The chemical problem at this site is how to cover a surface of mixed character. The target, a PqqD family peptide modification chaperone from Raineyella (possibly just one domain of it), presents greasy side chains on strands and helices, exposed backbone groups that can accept or donate hydrogen bonds, and scattered charges.

The target sequence is: MNVGSDAKENPSCEQLGYRLADGVGAVEVDGIFYVAPVPQGPIRILAGSAAVIWRELITDGSAGTLADRVAGSVGVDVAEVRASVRMFIDELLRDGLLTRR

The starting design, a 76-residue minibinder, is: QSRAAIREALLKMIRENYGEEAAKEVEKAQREAANLGPPPSYTSLPPMTPNASEAFLEFIEKVRKAEEEEEEEEEQ

A model of the two together, with the target as the first chain:
């Protein structure tokens, strides 16, 4: 119901998803992501589990399915990754690499 | 087109704009890329200079073009 015009004025829409923050450049090389706010940087190297989470985020930013998709990608129960996924998302938001839609 | 060529272009860009220590960090990440054991986090390189930011953007575009060519071949 709260379509478009309410995104910035209605915090409840924050639970719907995430997207790459404006001005952030990103590229994948051999399963590693190199991500930076341009032009100031710095370039951040996302490998291992960080890369798994980032890849799922850029493929589909939906917040409700993210932990499930990460768990499926690495073959574990979602309960094993839910907290670390949330903590990493908070870090990405804090550092300006990701934003709520 | 070749993944080895893209990897070498990345290392060249990093070495030229950030130096050998940064290139070693990238090489280390490449060697350990499949290791899922550590909690998710990231390593940061030194801040960009204007030349480094331009080189990074050019590298991103180079990779995106290579990926588009690969996808077009798969549509057949």
């Amino acid at each position: 119901m709260n379509v478009g015009s309410d995104a910035k004025e209605n915090p409840s829409c924050e639970q719907l998803g995430y997207r790459l923050a404006d001005g952030v450049g990103a590229v994948e090389v051999d399963g590693i992501f190199y991500v930076a706010p341009v032009p100031q940087g710095p370039i951040r190297i996302l490998a291992g589990s960080a890369a798994v989470i980032w890849r799922e985020l850029i493929t589909d930013g939906s917040a409700g399915t993210l932990a499930d998709r990460v768990a499926g990608s690495v073959g574990v129960d979602v309960a094993e990754v839910r907290a670390s996924v949330r903590m990493f998302i908070d870090e990405l938001l804090r550092d300006g690499l990701l934003t709520r839609r | 087109q070749s993944r080895a060529a893209i990897r070498e272009a990345l290392l060249k860009m990093i070495r030229e704009n950030y130096g050998e220590e940064a290139a070693k960090e990238v090489e280390k990440a490449q060697r350990e890329a499949a290791n899922l054991g550590p909690p998710p986090s990231y390593t940061s390189l030194p801040p960009m200079t204007p030349n480094a930011s331009e080189a990074f953007l050019e590298f991103i575009e180079k990779v995106r073009k290579a990926e588009e060519e690969e996808e077009e071949e798969e549509e057949q």

All structures and binding outcomes here come from computation, and none from measurement. At the outset, the binder's helices lie against the target's strands, a short binder strand pairs with target I43 and I45, and the loop before it reaches the target's helices. Each design is built on the best so far, the incumbent, and compared with it.

S to D at position 44, in the binder's strand, is predicted to leave binding as it is. The aspartate keeps the serine's contact with target P42 and adds a salt bridge to target R44. Exposed ion pairs often barely repay the cost of shedding water, which may apply here. The starting design remains the incumbent.

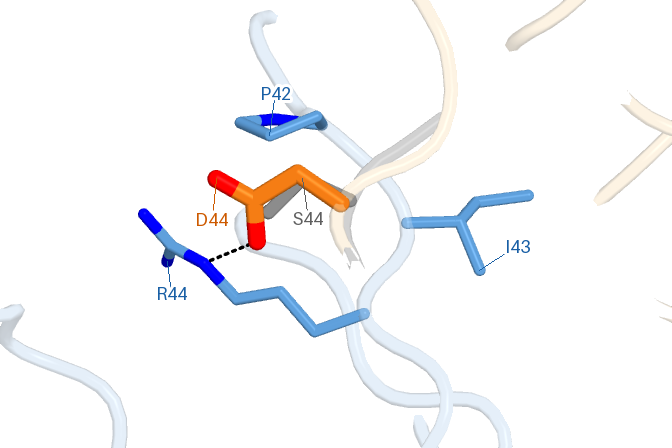
S to D at binder position 44 near target P42, I43 and R44, with the old side chain gray, the new one orange and target residues blue. The close-ups each come from a single predicted structure, whose polar contacts are dashed; some don't hold up in repeat predictions, and the text doesn't count them.

In terms of binding the target, L to P at position 36 presumably makes the binder inferior to the incumbent. This loop leucine rests against target G48 and V74, whereas proline finds no lasting contact. Its short ring probably cannot span the gap, and the leucine stays.

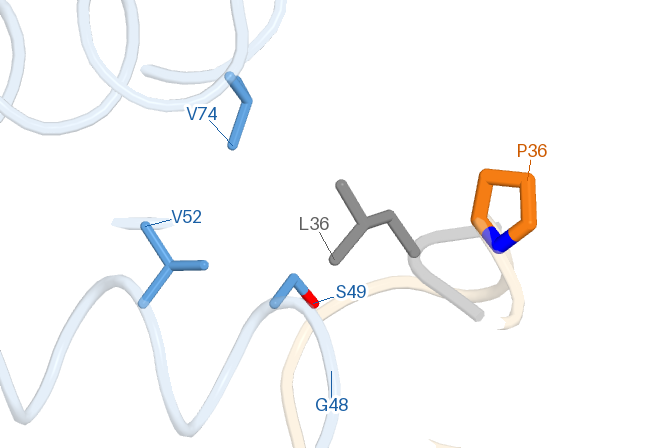
L to P at binder position 36, with target G48, S49, V52 and V74.

After F to E at position 56, the binder is expected to show a large loss in affinity. The phenylalanine, on the third helix, covers target G25, Y34, A36, V38 and I43. With glutamate, the complex cannot be modelled reliably. Burying a charge on this nonpolar patch is likely to be costly.

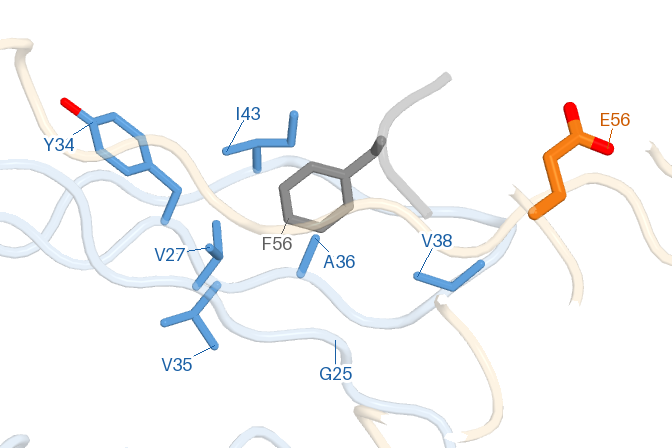
F to E at binder position 56, laid onto the earlier design's pose, with target G25, V27, Y34, V35, A36, V38 and I43.

F to I at position 56 greatly weakens predicted binding. Again no dependable arrangement of the complex emerges. Since isoleucine is hydrophobic, greasiness alone seems insufficient, and the patch probably needs the breadth of the ring. Binder F56 is retained.

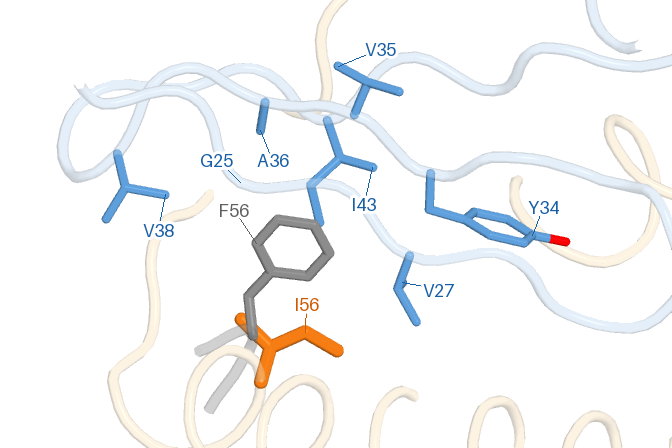
F to I at binder position 56, laid onto the earlier design's pose, with target G25, V27, Y34, V35, A36, V38 and I43.

Together, Y to E at position 42 and I to A at position 60 presumably make a far inferior binder. The loop tyrosine sits among target R44, L46, F88, E91, L92 and L97 and hydrogen-bonds to target D95. Glutamate forms a salt bridge with that arginine, but loses much of the pocket and approaches the like charge of target E91. On the third helix, alanine keeps target V27 but gives up G25 and A26. The blame cannot be divided, and both substitutions are dropped.

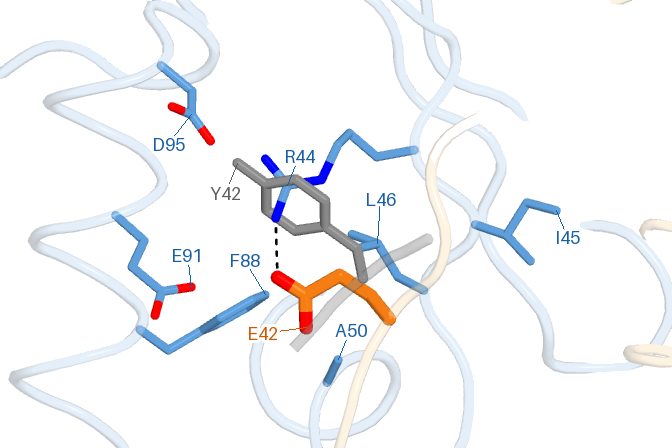
Y to E at binder position 42, with target R44, I45, L46, A50, F88, E91 and D95.

With A to L at position 33, expect a large loss in affinity. The loop alanine touches target I32 and makes a backbone hydrogen bond with target G48. Leucine adds contact with target D30 but lacks that bond. Its bulk may displace the loop, though the bond alone cannot explain the loss, since it also vanishes in the aspartate design. Alanine stays.

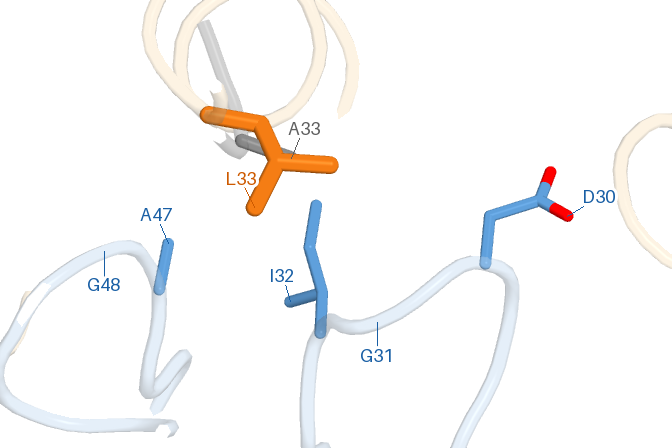
A to L at binder position 33, with target D30, G31, I32, A47 and G48.

E to L at position 25, on the second helix, strengthens predicted binding. The glutamate has no persistent partner, while leucine just grazes target I45. So light a contact explains little, although a nonpolar neighbour may suit that isoleucine better than a charged one. This design becomes the incumbent.

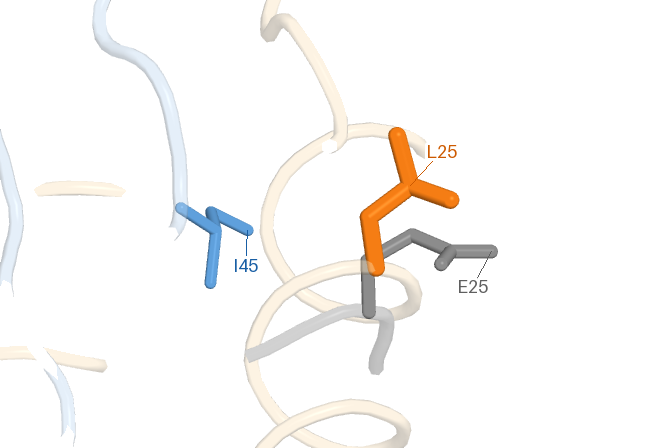
E to L at binder position 25, with target I45.

As a partner for the target, the binder with F to A at position 59 is presumably inferior. The third-helix phenylalanine lies across target V27 and V29, and alanine only brushes the former. Binder I6 and Y18 also lose their contacts, and new ones elsewhere apparently do not compensate for the missing ring. Phenylalanine is kept.

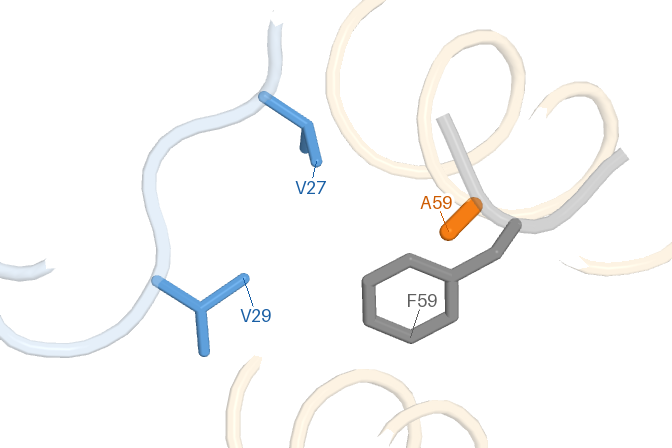
F to A at binder position 59, with target V27 and V29.

After A to N at position 29, the modelled affinity falls. This second-helix alanine lightly touches target I32 and I45. Asparagine presses more firmly on the latter, while the backbone bond from binder A33 to target G48 disappears. A larger, polar group probably fits poorly beside these isoleucines, and the incumbent stands.

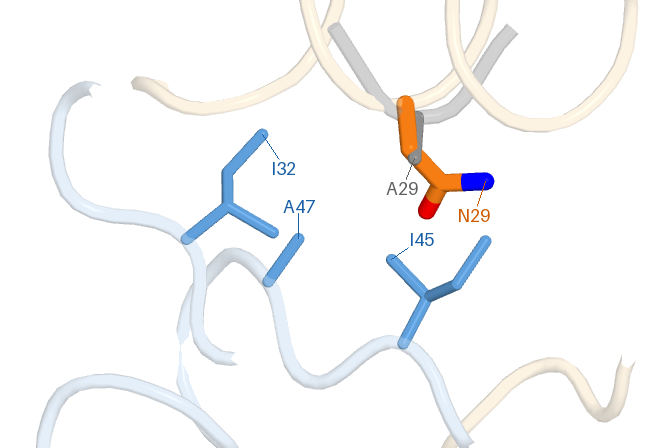
A to N at binder position 29, with target I32, I45 and A47.

L to N at position 25 is predicted to weaken binding. Asparagine loses the leucine's glancing contact with target I45. Both a charged and a neutral polar residue now trail leucine, which suggests that nonpolar character matters more than simply removing the charge. Leucine remains.

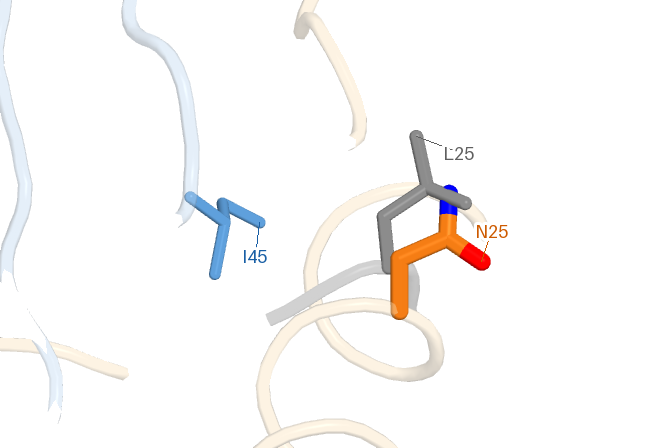
L to N at binder position 25, with target I45.

For binding the target, Y to M at position 42 presumably makes the binder superior to the incumbent. Methionine gives up the hydrogen bond to target D95 but still touches that residue. It keeps target R44, L46, F88, E91 and L92, and reaches L97, which the incumbent's tyrosine misses. A flexible nonpolar chain may settle into this pocket better than a rigid ring. This design takes over as incumbent.

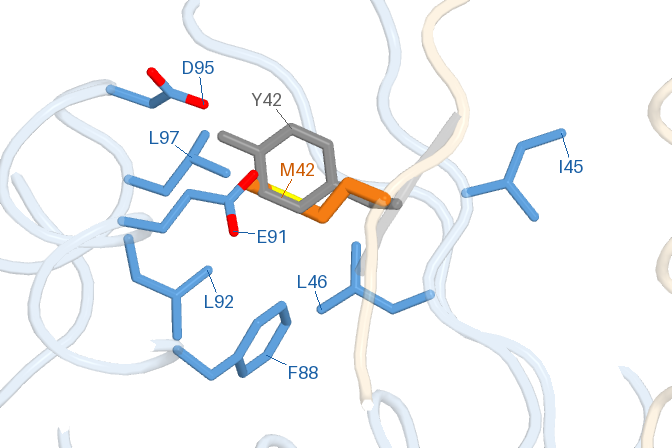
Y to M at binder position 42, with target I45, L46, F88, E91, L92, D95 and L97.

After S to T at position 44, the binder is expected to show parity in affinity with the incumbent. Both residues hydrogen-bond to target R44, and threonine also touches target P42. The added methyl group seems to be worth little, so serine is retained.

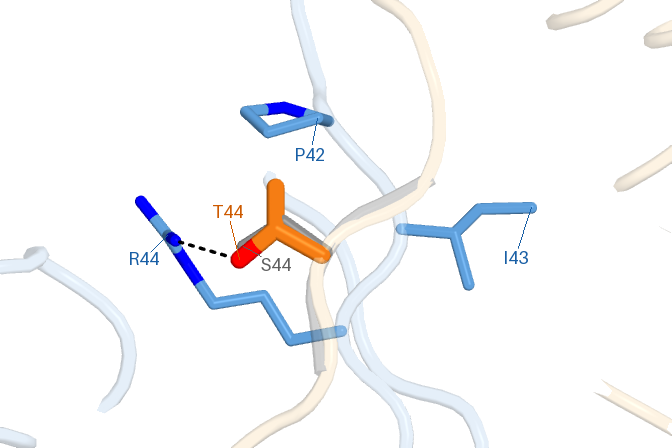
S to T at binder position 44, with target P42, I43 and R44.

S to T at position 44, combined with M to K at position 48, strengthens predicted binding. Threonine keeps the hydrogen bond to target R44 and leans on that residue and P42. The loop methionine touches target P39, G41 and I43, whereas lysine has no stable partner. Meanwhile binder P47 meets target P42, S53 hydrogen-bonds to the backbone of target P39, and F56 reaches target V27. Threonine alone made no clear difference, so lysine appears to matter, perhaps by letting its neighbours resettle. Both substitutions enter the incumbent.

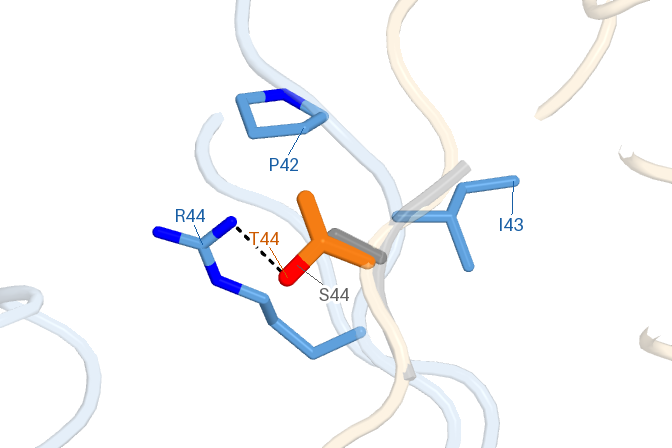
S to T at binder position 44 in the doubly substituted design, with target P42, I43 and R44.

S to T at position 53 presumably leaves the binder on par with the incumbent as a partner for the target. On the third helix, either residue touches target P39 and hydrogen-bonds to its backbone. Threonine adds contact with target V38, but the shared hydroxyl may be what counts. Serine stays.

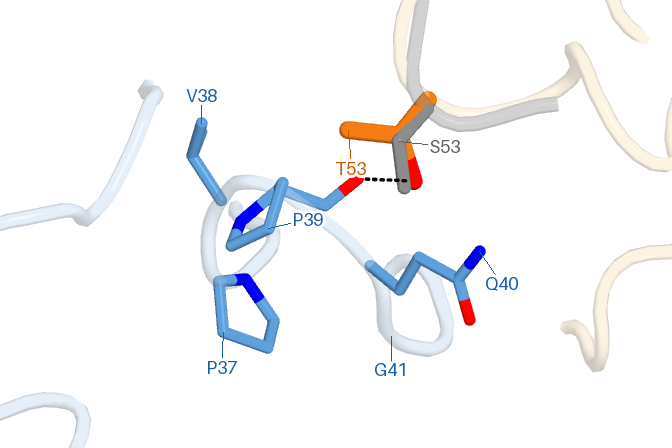
S to T at binder position 53, with target P37, V38, P39, Q40 and G41.

Following F to Y at position 59, the computed affinity drops sharply. Tyrosine loses the phenylalanine's hold on target V27 and V29, and binder I6, L10 and Y18 lose contacts too, despite new polar interactions elsewhere. The hydroxyl probably cannot be accommodated in this nonpolar cluster and forces it to shift. The substitution is discarded.

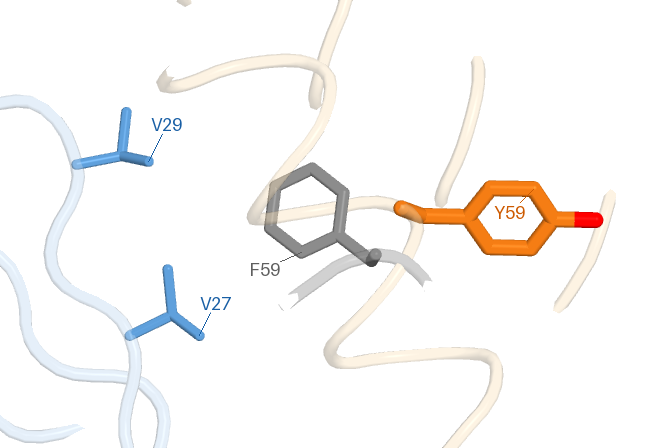
F to Y at binder position 59, with target V27 and V29.

L to F at position 45, in the binder's strand, is predicted to weaken binding greatly. The backbone bond to target I43 survives, but the side chain now rests on target I45 alone, where leucine covers both isoleucines. Binder Q30 and A33 also leave target I32, and binder L36 leaves G48. The ring may wedge the surfaces apart, and leucine is kept.

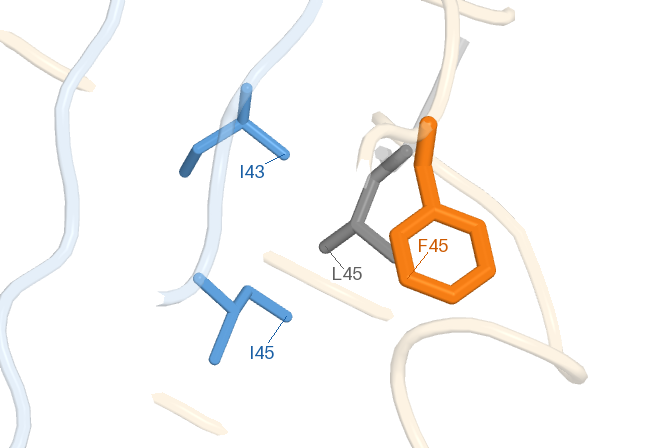
L to F at binder position 45, with target I43 and I45.

In its hold on the target, the binder with I to M at position 60 is presumably on par with the incumbent. Both side chains contact target G25 and V27, so this spot seems to accept nonpolar chains of similar size, branched or not. The incumbent is unchanged.

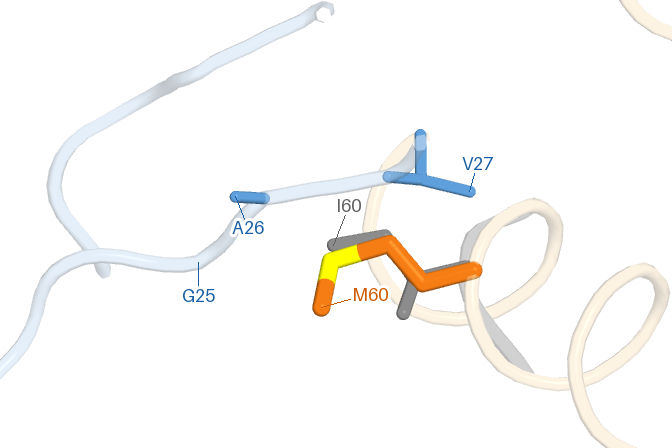
I to M at binder position 60, with target G25, A26 and V27.

After T to S at position 44, predicted affinity stays about level. Serine loses target P42 but still touches and hydrogen-bonds to target R44. Because this reversal keeps binder K48, it points to lysine as the likelier source of the pair's earlier gain. The incumbent keeps its threonine.

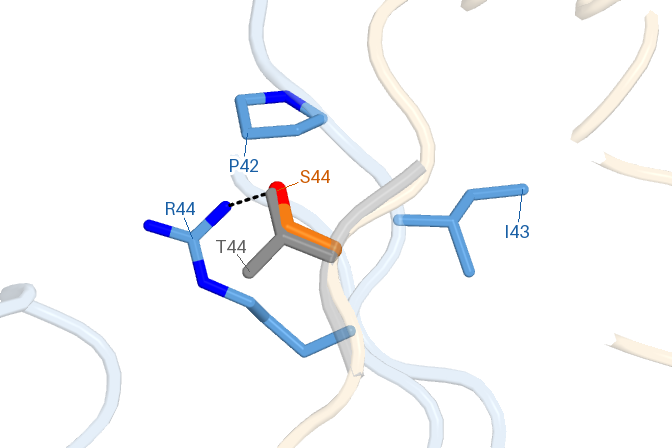
T to S at binder position 44, with target P42, I43 and R44.

The best design overall carries E to L at position 25, Y to M at position 42, S to T at position 44 and M to K at position 48. It is predicted to bind far better than the starting design, and its interface is modelled with confidence.

Its sequence is: QSRAAIREALLKMIRENYGEEAAKLVEKAQREAANLGPPPSMTTLPPKTPNASEAFLEFIEKVRKAEEEEEEEEEQ

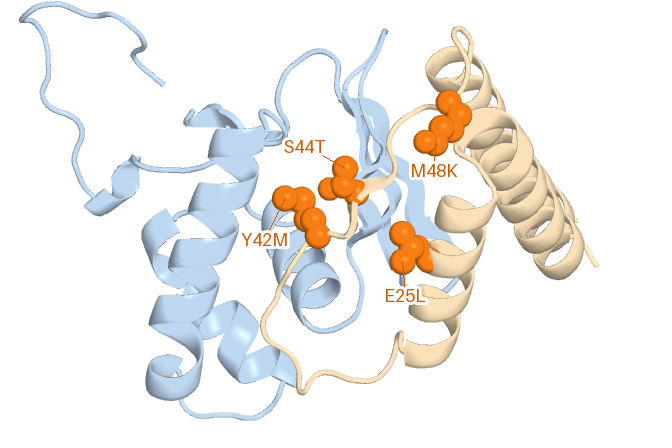
The final complex, with the target pale blue, the binder pale orange and side chains that differ from the start as orange spheres.

For this target, the predictions favor closely fitted nonpolar side chains around a paired strand. Binder position 56 wants phenylalanine over target Y34, A36 and I43, and position 59 wants another against target V27 and V29. Position 42 does best with methionine in the pocket lined by target L46, F88, L92 and L97. Leucine suits position 45 on the target's strand isoleucines, position 36 beside target V74, and position 25 near target I45. Positions 29 and 33 favor small alanines, and position 48 favors lysine over methionine, apparently indirectly.

There is latitude at binder positions 44 and 53, where small polar residues serve, and at position 60, which takes isoleucine or methionine. The predictions argue against shrinking either phenylalanine, putting a charge at position 56 or a hydroxyl on the ring at 59, shortening position 36 to proline, and adding bulk at positions 29, 33 or 45.